Interviewer: This site on a DUF192 domain-containing protein mixes oily and aromatic side chains with charged ones and exposed backbone. How does a minibinder cover the greasy parts while satisfying the polar groups between them?

The target is: MRCITSFRTRLMSKLFQLGGYVGAMTFLAACSVYIPPAAAELAQEPLCIADHPHTITVEIADTYDSRARGLMFRESLAEHAGMLFRYQDDRPSSAGFWMYNTYLPLDIAYIGADNRIKAIIAMDPCPSIDPKRCPSYQPGVSYRSALEMNQGYFAKYNIGIGREIVACPQNK

The 77-residue starting binder is: QEQKGEFADDSNELMARLRIEAVVEEVFLKEDEGWTLEQIEALLDEFLEEVKDSPHYEEYKKVVSNLKKALREIYDE

Predicted complex (target, then binder):
Amino acid sequence: MRCITSFRTRLMSKLFQLGGYVGAMTFLAACSVYIPPAAAELAQEPLCIADHPHTITVEIADTYDSRARGLMFRESLAEHAGMLFRYQDDRPSSAGFWMYNTYLPLDIAYIGADNRIKAIIAMDPCPSIDPKRCPSYQPGVSYRSALEMNQGYFAKYNIGIGREIVACPQNK
Amino acid sequence: QEQKGEFADDSNELMARLRIEAVVEEVFLKEDEGWTLEQIEALLDEFLEEVKDSPHYEEYKKVVSNLKKALREIYDE
């Protein structure tokens, strides 16, 4: 008796059999379980914000590819989870983010080299396969990192421009 | 997510891969919404028209051709 498989698993299995491009696909052999691209693993770190009682768990996007993919294809993000985009050099004020292939409503906080939030922008999902329909969200200021959280997070916790990213307390 | 240049820069391999993944994901979403095979194939044809001037057009054509073949086998069951 063979496993009952989902449409996604059946489609990706047939694409694999045809020898075509299948992207970053992973199968579990027992039932041909497809693992979506959004399950790709990144390093995680604690992130803390001055006068904010919650430690945020961030996935780190610090390579060309990880920053481009970001939170694309994700179906959920825990309340105190986010993604930190890190750069070795300052990014110009016109270097924007976008929501192509991004299903989650997000906020982005652009963070300066001084570890202070310089801009906060709400970004709406853009599930269109035509990337030209997806707007760019430019900060209008130079930045060294960017933090993406669920949309509304910064307002809920009264986190505004000027707030400092700080070392998390080392507790047990 | 970090925007990598203008979309004319879809000439690079990373962006082409992301576009292919987006098309495959759209097929999943439309099947889940109850779209017919004919409707999904029309969507794939629209995608090919949009990308016809891409340096990756031949790769996109192969992916769409394989998608259509796989879909026809699934819907024929």

Designer: It lays an N-terminal loop along the target's backbone and follows it with three helices. All structures and outcomes here are a model's predictions, plausible but unconfirmed by measurement.

Interviewer: What does F28I do in the binder's first helix?

Designer: It is predicted to strengthen binding and becomes the running best. Isoleucine keeps the ring's contacts with target F7, R8 and L11 but gives up M12 and Y34. Binder V24 now reaches target M12, while binder L71 loses target L11. A compact hydrophobic group may fit this helical face better.

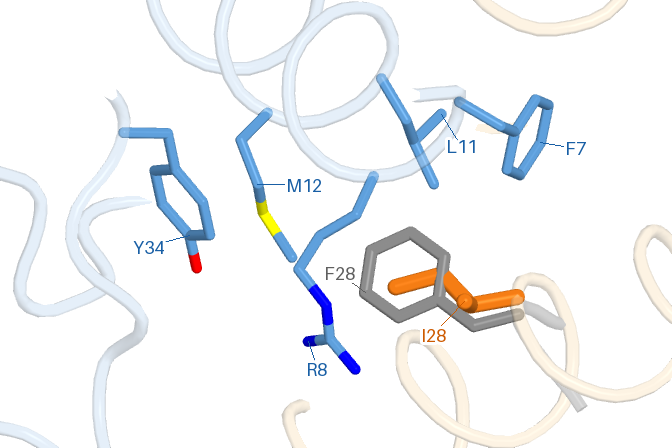
F28I, with the old side chain gray, the new one orange, and target F7, R8, L11, M12 and Y34 blue. Dashes in these pictures mark polar contacts in a single prediction; the description keeps to bonds found in a majority of the models.

Interviewer: And F7L/E25Q, in the opening loop and first helix?

Designer: The score is essentially unchanged, so neither is kept. Binder position 7 has no steady contact either way. At 25, a salt bridge to target R8 becomes a hydrogen bond and contact with target F73 persists, suggesting that a neutral polar partner can serve.

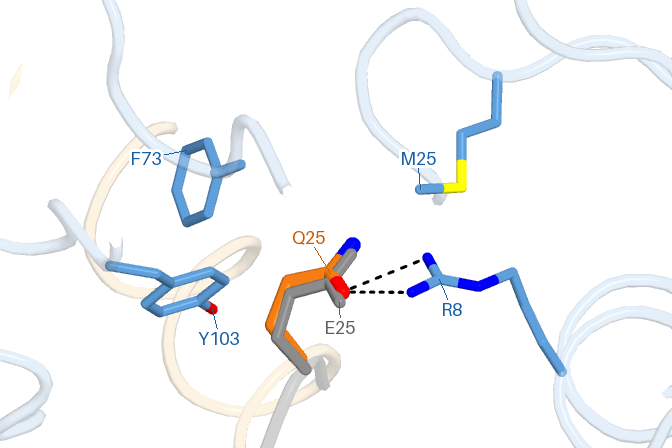
E25Q beside target R8, F73 and Y103.

Interviewer: What about neighbouring tyrosines, I28Y/L29Y?

Designer: That variant is inferior by the score and is dropped. Y28 regains target M12, which binder V24 loses, and Y29 rests against target Y103, which leucine only grazed. This fits a preference against rings at 28, though either mutation could be responsible.

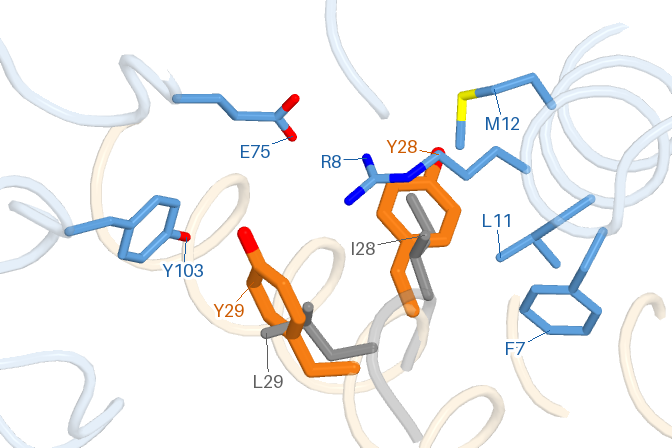
I28Y/L29Y with target F7, R8, L11, M12 and Y103.

Interviewer: How does E21D fare, also in the first helix?

Designer: It is predicted to weaken binding greatly, so E21 stays. Glutamate forms a salt bridge with target R69 and lies against target F73; with aspartate, the binder cannot be placed reliably. The charge is the same but the chain is one carbon shorter, so reach probably matters.

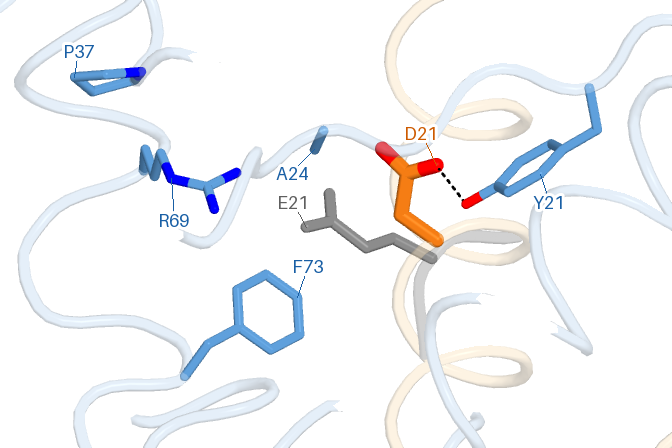
E21D near target Y21, R69 and F73.

Interviewer: What happens with V24M/A70Y, in the first and third helices?

Designer: The pair is far inferior by the score and is discarded. In the running best, V24 touches target M12 and A70 touches target K14. Larger side chains might crowd these spots, but the variant's placement is too uncertain to show that.

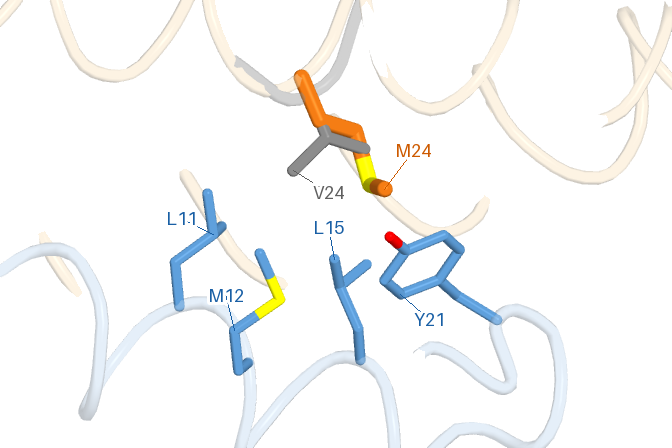
V24M laid onto the earlier design's pose, with target L11, M12, L15 and Y21.

Interviewer: And A8K in the opening loop?

Designer: Predicted binding stays about level, and alanine remains. Neither side chain holds a steady contact with the target, so the added charge apparently finds no partner.

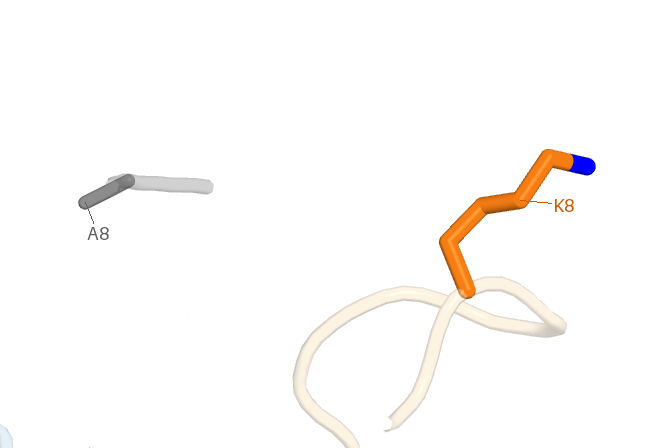
A8K, with the old binder laid onto the new pose and no target residue close enough to draw.

Interviewer: What comes of E2L/A22E/I28F/A70G?

Designer: Binding is predicted to weaken sharply, and none is kept. The model finds no dependable arrangement. Binder E2 normally makes a salt bridge to target R67 and a hydrogen bond to target Y87, which leucine's side chain cannot do. The other mutations put charge near target F73, restore the ring at 28 and remove the methyl touching target K14. Their effects cannot be separated.

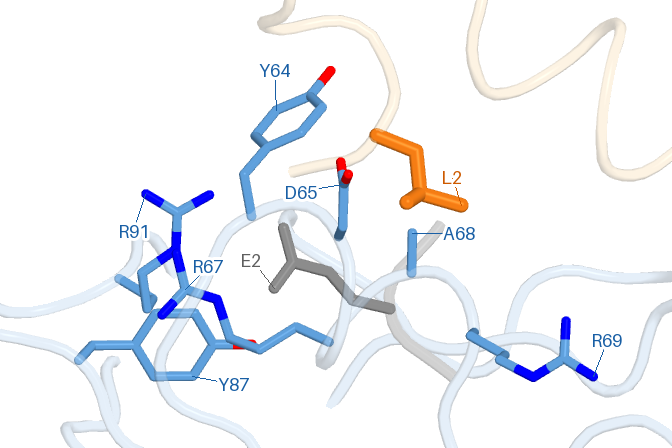
E2L laid onto the earlier design's pose, with target R67, Y87 and R91.

Interviewer: And Q1V/V24E/V27W/N66F?

Designer: Far inferior by the score, so it is set aside. In the running best, Q1 nestles against target residues 69 to 72 and hydrogen-bonds to target L71, W98, T102 and E148. Binder V24, V27 and N66 meet target M12, F7 and L18, respectively. Losing the amide, charging an oily contact or adding bulk could each hurt, but there is no trustworthy pose to decide among them.

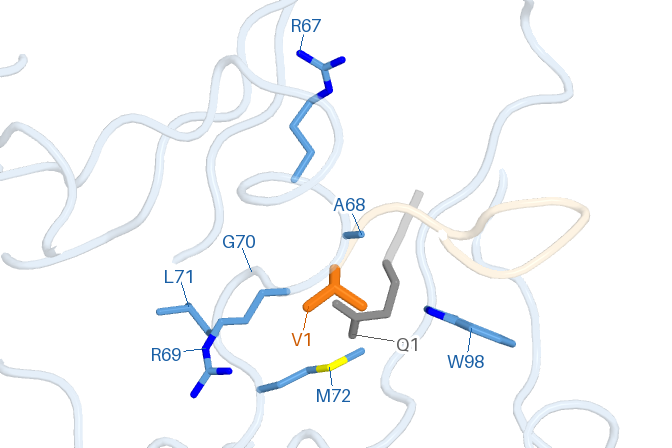
Q1V among target R69, G70, L71, M72 and W98.

Interviewer: What does L14V/E50I do, in the first and second helices?

Designer: It is superior by the score and becomes the running best. V14 keeps target Y64 and adds D65. E50 sat near the like-charged target D130, whereas isoleucine touches both D130 and its neighbour I129. Trading repulsion for hydrophobic contact is a plausible explanation, although neither mutation is isolated and binder Q1 also rearranges its hydrogen bonds.

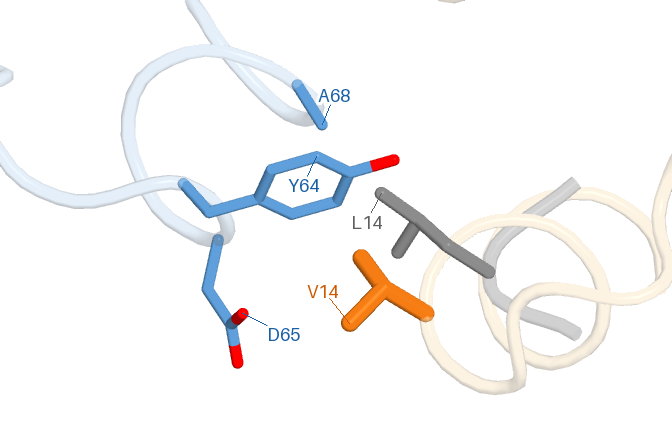
L14V beside target Y64, D65 and A68.

Interviewer: How about F47W/Y75R, in the second and third helices?

Designer: That pair is predicted to weaken binding and is dropped. Tryptophan meets target I129 just as phenylalanine did, and arginine loses the tyrosine's faint touch on target F7. Binder Q1 returns to its earlier contacts. These changes do not clearly explain the decline.

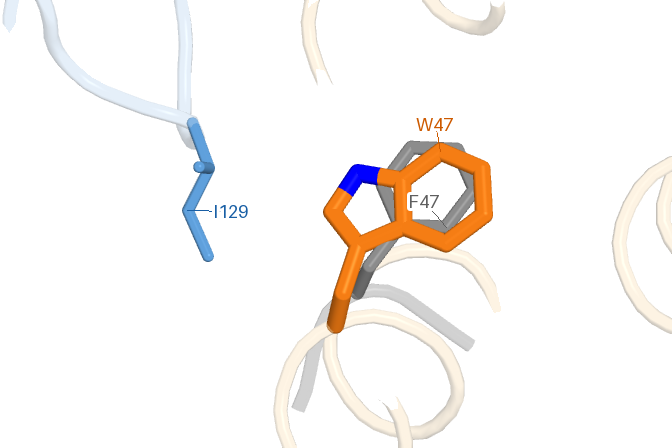
F47W next to target I129.

Interviewer: And A22G/E59R, in the first and third helices?

Designer: Binding is predicted to strengthen, and both carry forward. A22 sat against target F73, Y100 and N101, while glycine only brushes that area, and the backbone of binder L18 gains a hydrogen bond to target N101. Removing the methyl may let the helix settle there. Position 59 has no steady contact, but its charge reversal could still contribute.

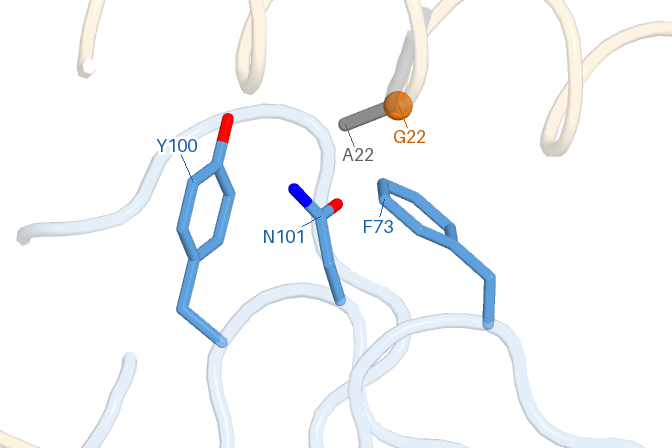
A22G with target F73, Y100 and N101.

Interviewer: What about G5E/L29R/A42G/K61Q, spread over the loop and all three helices?

Designer: This variant is superior by the score and takes over as the running best. Only position 29 steadily touches the target, with arginine lying against Y103 as leucine did. Elsewhere, binder E6 gains a hydrogen bond to target Y64, and binder F7 reaches target A68. The loop may sit better, but no single mutation can be credited.

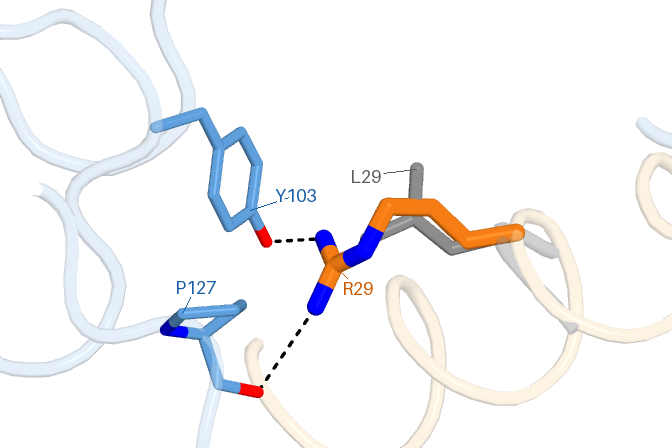
L29R near target Y103 and P127.

Interviewer: What follows from N12D/E73Q, in the loop and third helix?

Designer: The score hardly moves, and neither is adopted. D12 preserves the hydrogen bond to target Y64, though binder E6 loses its own. Q73 stays against target K14 without the salt bridge. That bridge may be dispensable, or the changes may offset each other.

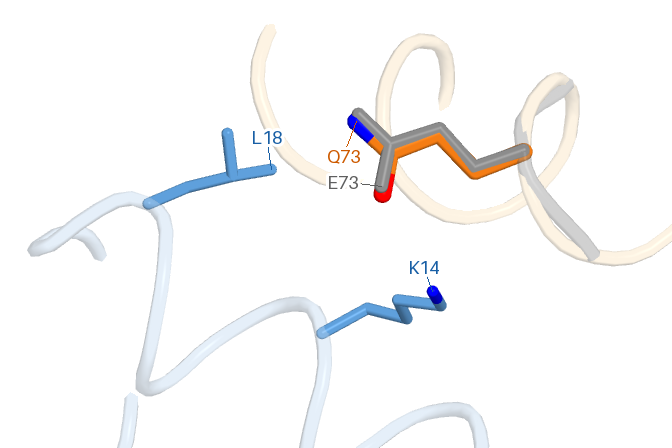
E73Q beside target K14 and L18.

Interviewer: And I20K, in the first helix?

Designer: It is predicted to weaken binding severely, so isoleucine stays. Neither residue has a steady target contact here, yet the binder shifts, and its loop loses contacts with target Y64 and A68 while gaining others at Y100 and K132. Direct contacts do not explain this; I20 may support the binder's shape or orientation.

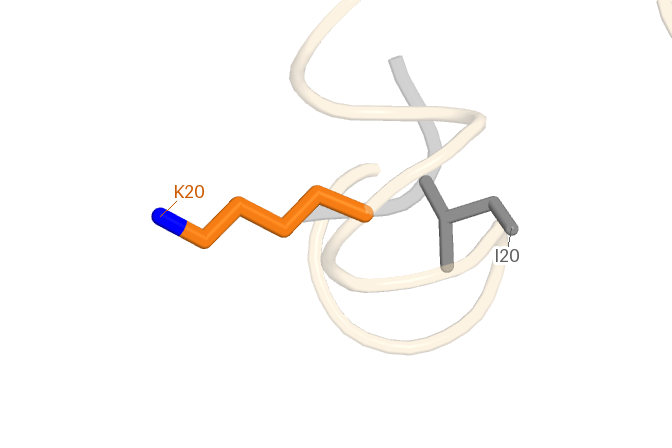
I20K, with the old binder laid onto the new pose and no target residue within drawing range.

Interviewer: How does K4F/G22A/R29L/E31Q compare?

Designer: It is far inferior by the score and is not kept. F4 removes a positive charge near target R67 and R91 and adds contact with target A68, while L29 and Q31 retain target Y103 and F7, respectively. A22 presses on target F73, Y100 and N101 again, and binder Q1 rearranges. The contacts leave so large a loss unexplained, although two of the mutations undo parts of earlier gains.

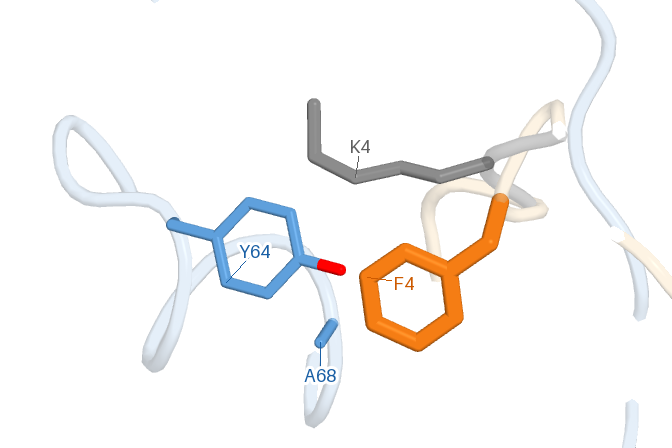
K4F with target Y64 and A68.

Interviewer: What does I74E do in the third helix?

Designer: Predicted binding is about the same, so the running best stands. Glutamate gives up target L11 but forms salt bridges with target R10 and K14. Meanwhile binder E77 loses its bridge to R10, and binder V27 loses target F7. Gains and losses seem to cancel.

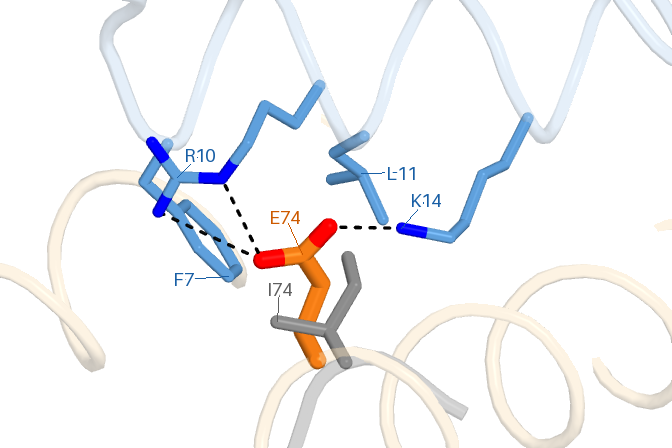
I74E among target F7, R10, L11 and K14.

Interviewer: And Q3P/V63A, in the loop and third helix?

Designer: The pair is inferior by the score and is dropped. Q3 hydrogen-bonds to the backbone of target G96 and to target S136. Proline, lacking both a backbone NH and a polar side chain, loses these bonds. Binder K4 takes over the G96 bond, and binder E2 loses packing against target Y87 and F97. The loop appears to slip, though V63A, with no steady target contact, might also affect the fold.

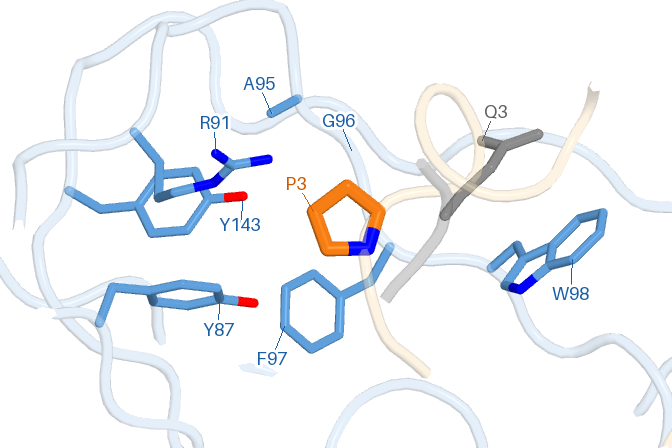
Q3P near target Y87, A95, G96, F97 and W98.

Interviewer: Which design is best overall?

Designer: The one combining F28I, L14V/E50I, A22G/E59R and G5E/L29R/A42G/K61Q. It is far superior to the start by the score, and its interface is predicted with confidence.

Its sequence is: QEQKEEFADDSNEVMARLRIEGVVEEVIRKEDEGWTLEQIEGLLDEFLEIVKDSPHYERYQKVVSNLKKALREIYDE

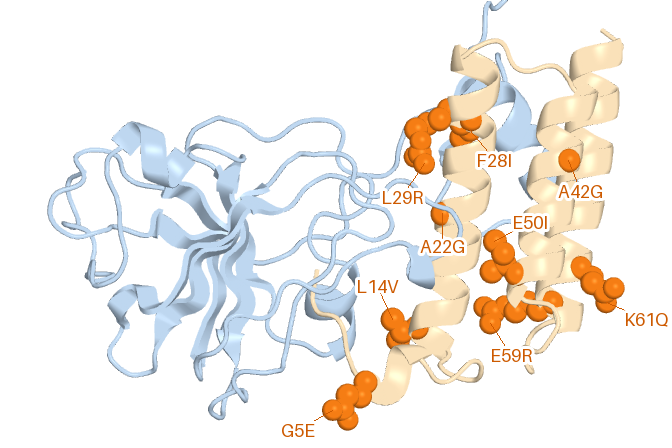
The whole final complex, with the target pale blue, the binder pale orange and side chains that differ from the start as orange spheres.

Interviewer: So what does this target want from a binder?

Designer: The predictions favor a polar N-terminus, with Q1, E2 and Q3 pairing with the target's backbone and reaching its E148, R67, Y87 and S136, although those binder positions change only alongside others. The clearest evidence is in the first helix: glutamate at 21, long enough to reach target R69; isoleucine over phenylalanine at 28, against target F7, R8 and L11; and isoleucine over lysine at 20.

Less certainly, they favor glycine at 22 beside target N101, valine at 14 against target Y64, arginine at 29 against target Y103, and a hydrophobic residue at 50 by target I129 and D130. Binder positions 25 and 73 appear to accept glutamine, and 74 accepts either isoleucine or glutamate. The predictions argue against shortening 21 or putting lysine at 20 and, on the weaker evidence of combined mutations, against proline at 3 or added bulk at 24 and 70.